Client: The target is a bacterial peptidase M15B domain-containing protein: MARIDTLEVSMKKKVAALLIAAEAATKVRWVVTAGRRTMAEQEAIYAQGRTAPGKVVSNARPGSSAHNYGLAADLAPLKKNGSIWWEAPRKIWQQMADEAVKLGLTSGFYFKTIFDAPHVEDPAWRQQQALWKAGQVHVA

My starting minibinder is: MKYEIFYDKGNFVIMLIKKKDKYLIIVLRFDKKGNLVYAKGYAVKPEEVEEKIKELIEKVKKLQ

Predicted structure:
Amino acid sequence: MARIDTLEVSMKKKVAALLIAAEAATKVRWVVTAGRRTMAEQEAIYAQGRTAPGKVVSNARPGSSAHNYGLAADLAPLKKNGSIWWEAPRKIWQQMADEAVKLGLTSGFYFKTIFDAPHVEDPAWRQQQALWKAGQVHVA
Amino acid sequence: MKYEIFYDKGNFVIMLIKKKDKYLIIVLRFDKKGNLVYAKGYAVKPEEVEEKIKELIEKVKKLQ
Repeated sequence: MARIDTLEVSMKKKVAALLIAAEAATKVRWVVTAGRRTMAEQEAIYAQGRTAPGKVVSNARPGSSAHNYGLAADLAPLKKNGSIWWEAPRKIWQQMADEAVKLGLTSGFYFKTIFDAPHVEDPAWRQQQALWKAGQVHVA
Repeated sequence: MKYEIFYDKGNFVIMLIKKKDKYLIIVLRFDKKGNLVYAKGYAVKPEEVEEKIKELIEKVKKLQ
């Protein structure tokens, strides 16, 4: 899966395990719908509904998203025919979120600010952000 | 955290996740570029975990 392969090595292992664990818990298959986003991709997403057409889909500027560091992924459940089951019941999303927490990840299902059920992230991304802000790492 | 890594060598990873009354053992394989090419889970009773992990490690060694 190309999107999972954009993740940092440690995150790739956890997300691969999460796909299996979420399927076991929910009895449906899961896929990664988003992985790493470049700074330029994040800028374009941030511009939607602001300086570019479309809906506002992110409040994160470049560098302020865990996706920018390869330490976040969005997952979604599949229908039997292979299409994405975006309208899955809340319980299905919560079961995936709870498996993510077992793996040491943070789930957007439990975000207090903006509910983001597909989203999982490794909180270590904050440390990478600090290094990037300090000019100590390059982030594409 | 409720997981443990039992094997991480030769592009294979074997992980253990605790469930309510069982354990889930997950085998992952990556290709030489680091892309995920295989993932499978095994639900086992607690008393079966050691034997199943041993079996899986033996199978992985034969594929290398």

Where do they meet?

Consultant: The binder lays its strands across a mostly helical surface. The target's Ala16, Ala17, Ile20 and Ala21 form a nonpolar stretch, with Asp5, Lys12 and Lys13 toward one end and Glu99, Lys102 and Leu103 toward the other. Every structure and binding verdict here is computed, not measured.

Client: Would changing the binder's leucine 24 to isoleucine make it bind better or worse?

Consultant: Far worse, by prediction. Leu24, on the third strand, rests against the target's Ile20 and Ala21. Isoleucine is equally greasy but branches nearer the backbone, which may spoil the fit. The variant has no reliable placement on the target, so that is only an inference.

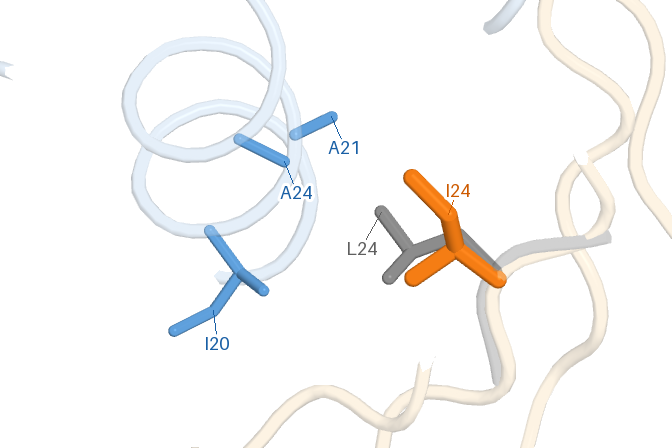
Leucine 24 to isoleucine, overlaid on the parent's pose near Ile20, Ala21 and Ala24, with the old side chain gray, the new one orange and target residues blue. In every panel, a dashed line is a polar contact in that particular model; the text goes by what most predictions agree on, which may be fewer bonds.

Client: Is isoleucine 26 to alanine favourable or unfavourable?

Consultant: Strongly unfavourable in the prediction. Ile26, on the same strand, covers the target's Ala17 and Ile20. Alanine probably leaves a gap over this nonpolar patch, and no convincing bound arrangement emerges.

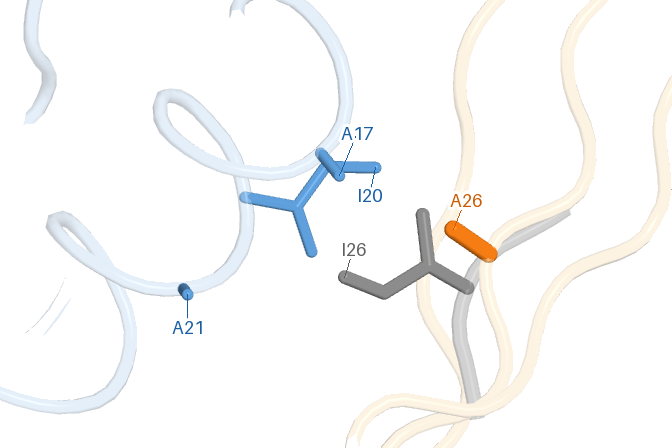
Isoleucine 26 to alanine, with the target's Ala17, Ile20 and Ala21.

Client: Is methionine 1 to tyrosine harmful or helpful?

Consultant: Very harmful, the predictions suggest. Met1, at the binder's tip, lies against Gly104 in a target loop. A rigid ring may not settle where flexible methionine does, but the variant's position is too uncertain to show the cause.

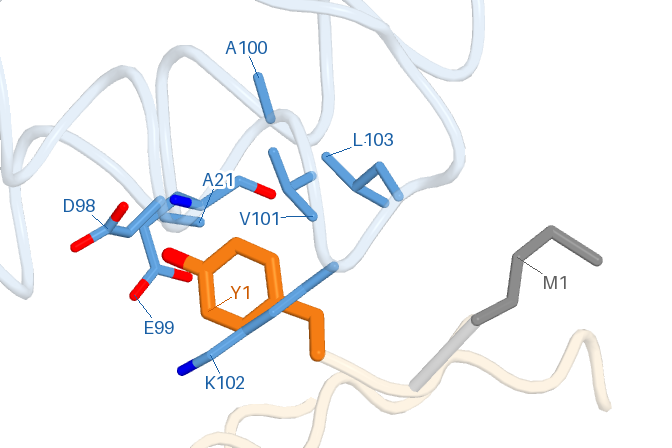
Methionine 1 to tyrosine, overlaid on the parent's pose near the target's Ala21 and Asp98 through Leu103.

Client: Can I order valine 13 to asparagine without worrying about losing binding?

Consultant: No, binding is predicted to drop sharply. Val13, on the second strand, leans on the target's Lys13, whereas asparagine only grazes it. Lysine has a long hydrocarbon stem beneath its charge, which probably suits a nonpolar neighbour. Asparagine is also a poorer strand former than valine.

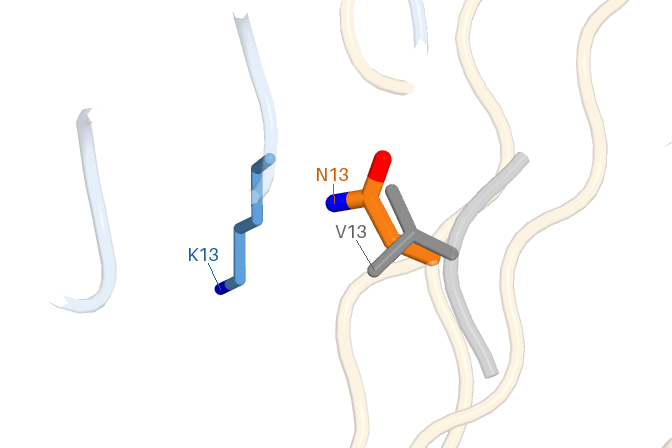
Valine 13 to asparagine, beside the target's Lys13.

Client: Would lysine 18 to isoleucine bind better or worse than the parent sequence, still my starting design?

Consultant: The expectation is much worse. Lys18, on the second strand, only brushes the target's Lys102, yet the variant cannot be placed with confidence. So faint a contact does not explain the loss.

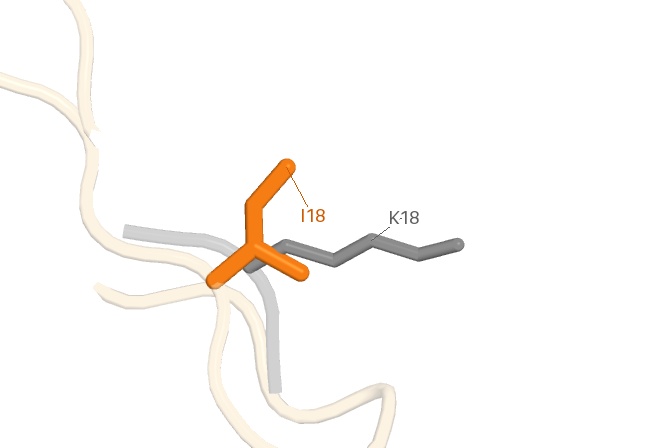
Lysine 18 to isoleucine, overlaid on the parent's pose, with no target residue near enough to draw.

Client: Tell me whether leucine 28 to phenylalanine is favourable.

Consultant: It is predicted to be highly unfavourable. Leu28, on the third strand, nestles against the target's Lys13 and Ala16. Phenylalanine stays nonpolar but is larger and flatter, so crowding is plausible, though there is no dependable complex to inspect.

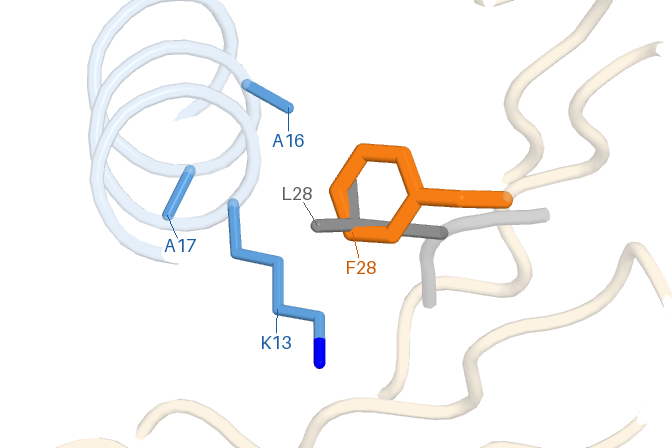
Leucine 28 to phenylalanine, with the target's Lys13, Ala16 and Ala17.

Client: Does lysine 19 to phenylalanine harm or help?

Consultant: It helps, according to the prediction. Lys19, on the second strand, makes a salt bridge with the target's Glu99 but also sits near the like charge of Lys102. Phenylalanine gives up both and lies against the target's Ala24, Ala25 and Glu99. Covering those small nonpolar residues seems worth more than an exposed ion pair. This candidate becomes the parent sequence.

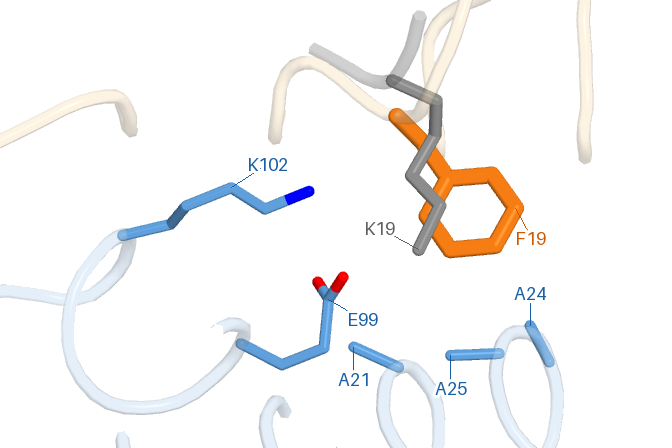
Lysine 19 to phenylalanine, with the target's Ala24, Ala25, Glu99 and Lys102.

Client: With Phe19 in place, can I safely order leucine 24 to isoleucine?

Consultant: No, expect a steep fall in binding. In this parent Leu24 touches the target's Ala21, and isoleucine again leaves the binding arrangement unresolved. The same result in both backgrounds suggests that shape matters here, beyond greasiness.

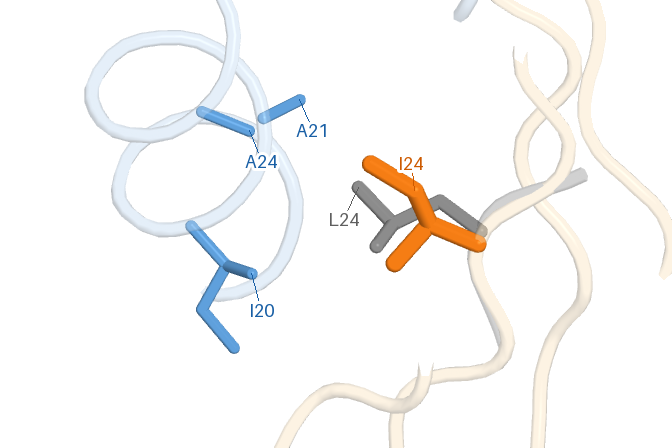
Leucine 24 to isoleucine, overlaid on the Phe19 parent's pose near the target's Ile20, Ala21 and Ala24.

Client: Would isoleucine 17 to leucine bind better or worse than the parent sequence?

Consultant: Better, as modelled. Ile17, on the second strand, contacts the target's Leu103. Leucine keeps that contact and also reaches Lys102, perhaps because branching farther from the backbone brings its methyl groups to the lysine's stem. The parent sequence now carries Leu17 and Phe19.

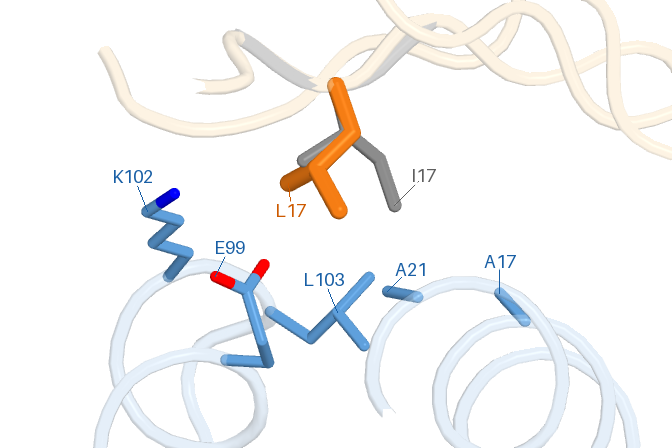
Isoleucine 17 to leucine, with the target's Glu99, Lys102 and Leu103.

Client: How about asparagine 35 to tyrosine: favourable or unfavourable?

Consultant: Unfavourable, going by the prediction. Asn35 sits in a binder loop against the target's Asp5, and tyrosine touches the same residue, so the contacts leave the decline unexplained. Its neighbours Gly34 and Leu36 make backbone hydrogen bonds to the target, and asparagine may better suit the loop shape they need.

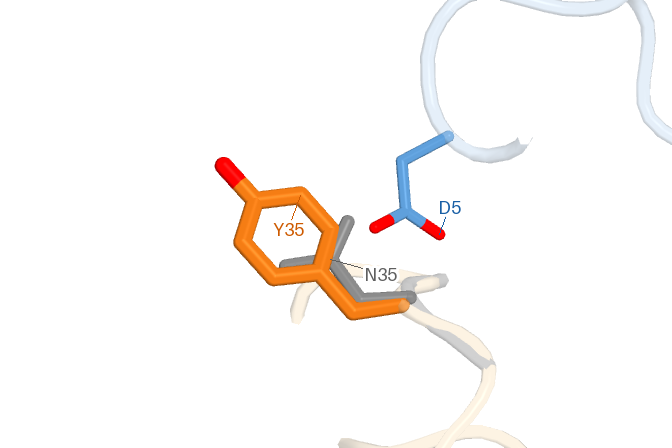
Asparagine 35 to tyrosine, beside the target's Asp5.

Client: Is changing phenylalanine 19 to lysine, its original residue, harmful or helpful?

Consultant: Harmful, in the computed comparison. The salt bridge to the target's Glu99 returns, but the ring's contacts with Ala24 and Ala25 go. So does a hydrogen bond that this parent makes from its Lys18 backbone to the target's Lys102. The ring therefore appears preferable alongside Leu17 too, and Phe19 stays.

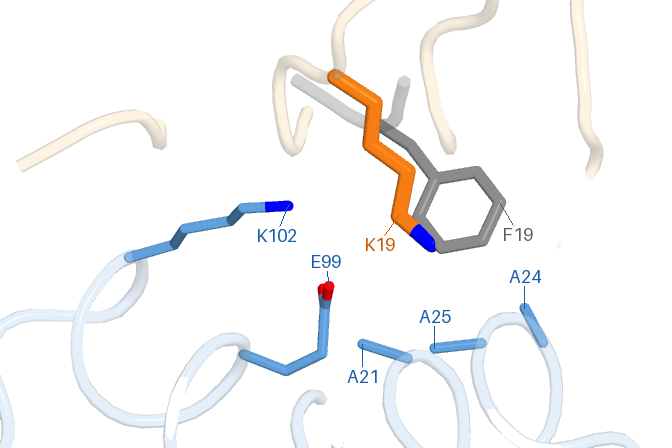
Phenylalanine 19 to lysine, with the target's Ala24, Ala25, Glu99 and Lys102.

Client: Can I order leucine 28 to tyrosine and keep binding?

Consultant: No, a large loss is predicted. Leu28 still fits against the target's Lys13 and Ala16, while the tyrosine variant finds no trustworthy position. Phenylalanine fares similarly, so ring bulk is a likelier cause than the hydroxyl.

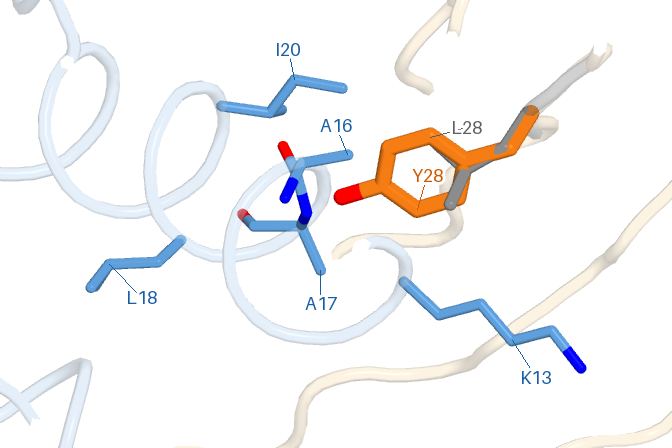
Leucine 28 to tyrosine, overlaid on the parent's pose near the target's Lys13, Ala16, Ala17 and Ile20.

Client: Would alanine 39 to tyrosine bind better or worse?

Consultant: Its predicted binding is far worse. Ala39, on the fourth strand, meets the target's Ile20. Tyrosine keeps that contact and adds the target's Met1, so an extra contact is no guarantee of improvement. The ring may be too big to let the sheet sit closely, though the contacts do not establish that.

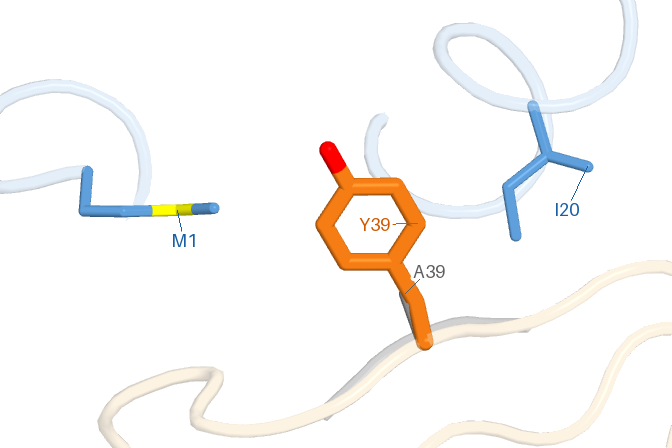
Alanine 39 to tyrosine, with the target's Met1 and Ile20.

Client: Is lysine 2 to leucine a favourable substitution or an unfavourable one?

Consultant: The prediction is favourable. Lys2, in the binder's opening loop, lies against the target's Lys102. Leucine keeps the contact and regains a backbone-to-backbone hydrogen bond with Lys102, present at the start but missing in the current parent. Removing a positive charge beside another may let the chains settle together. Leu2 joins the parent sequence.

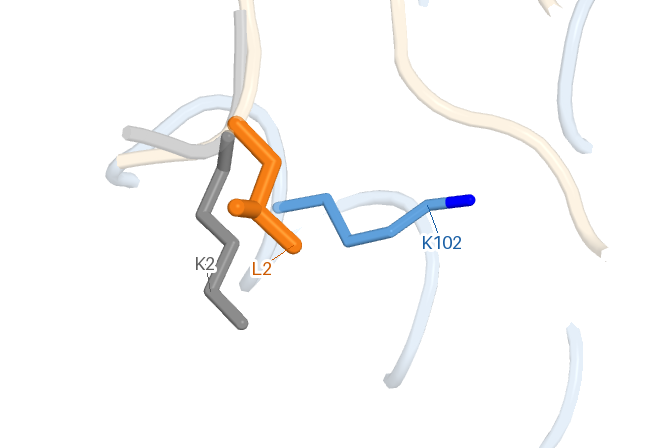
Lysine 2 to leucine, beside the target's Lys102.

Client: Is leucine 24 to methionine harmful or helpful?

Consultant: Harmful, on the predicted evidence. Leu24 now sits against the target's Ala21 and Ala24, whereas methionine only skims Ile20 and Ala24. Taken with isoleucine, this suggests that leucine's forked tip fills the space in a way other nonpolar shapes do not.

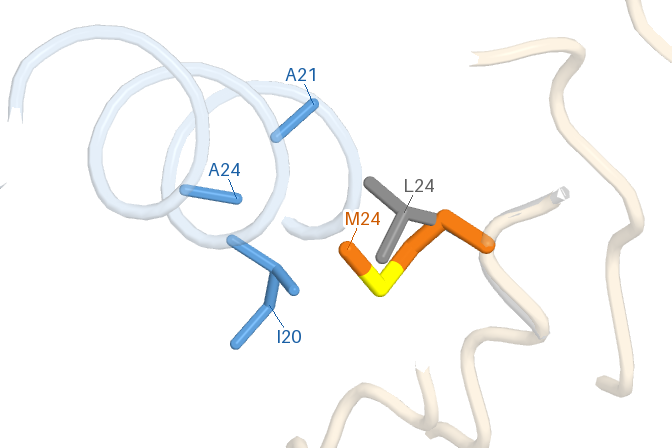
Leucine 24 to methionine, with the target's Ile20, Ala21 and Ala24.

Client: Can I order phenylalanine 30 to leucine without risking binding?

Consultant: No, binding is expected to drop. Phe30, on the third strand, lies across the target's Lys12 and Lys13, where a ring can cover their stems. Leucine makes only glancing contact with those residues and Val9, and the binder's Ala39 loses touch with the target's Ile20. The smaller side chain may let the sheet shift.

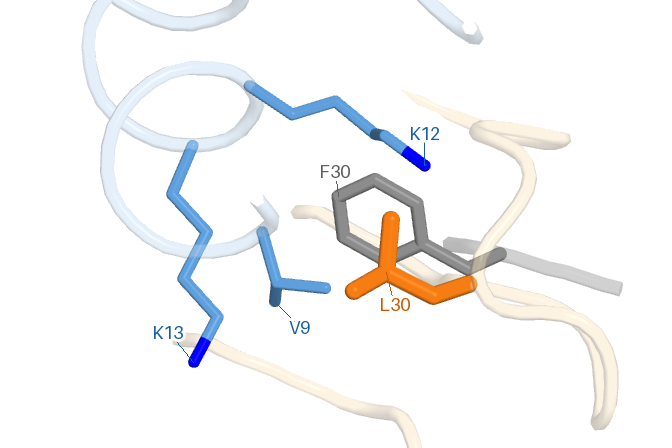
Phenylalanine 30 to leucine, with the target's Val9, Lys12 and Lys13.

Client: Which design comes out best overall?

Consultant: The one combining lysine 2 to leucine, isoleucine 17 to leucine and lysine 19 to phenylalanine. It is predicted to bind far better than the start, with a confidently modelled interface: MLYEIFYDKGNFVIMLLKFKDKYLIIVLRFDKKGNLVYAKGYAVKPEEVEEKIKELIEKVKKLQ

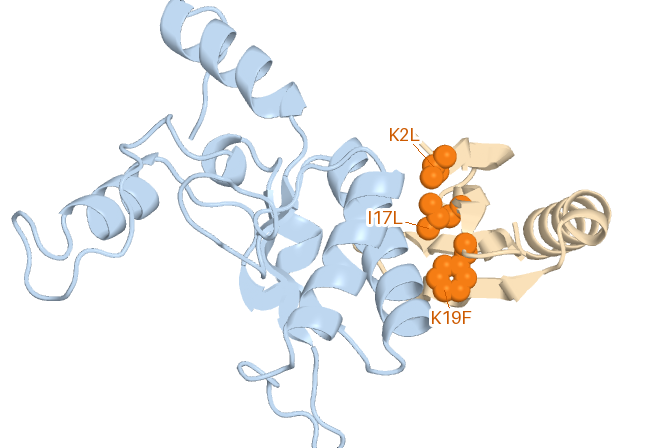
The final complex, with the target pale blue, the binder pale orange and side chains that differ from the start as orange spheres.

Client: So what does this target want from a binder?

Consultant: The predictions favor a closely fitted nonpolar sheet. At its centre, the binder's Leu24, Ile26, Leu28 and Ala39 cover the target's helix from Lys13 to Ala24. They favor Val13 and Phe30 against the target's Lys13, with Phe30 also covering Lys12. At the other end, they favor Leu2 and Leu17 beside the target's Lys102, and Phe19 over Ala24, Ala25 and Glu99.

The modelled interface also keeps a salt bridge from the binder's Asp8 to the target's Lys13, and backbone hydrogen bonds from Gly34 to Lys12, Leu36 to Asp5, and both Leu2 and Lys18 to Lys102, though no candidate isolates their value.

The predictions argue against lysine at binder positions 2 and 19, rings at 1, 28, 35 and 39, smaller side chains at 26 and 30, asparagine at 13, isoleucine at 18, and isoleucine or methionine at 24. Adding nonpolar bulk is not enough: each side chain seems to need the size and branching that fit its own patch of the target.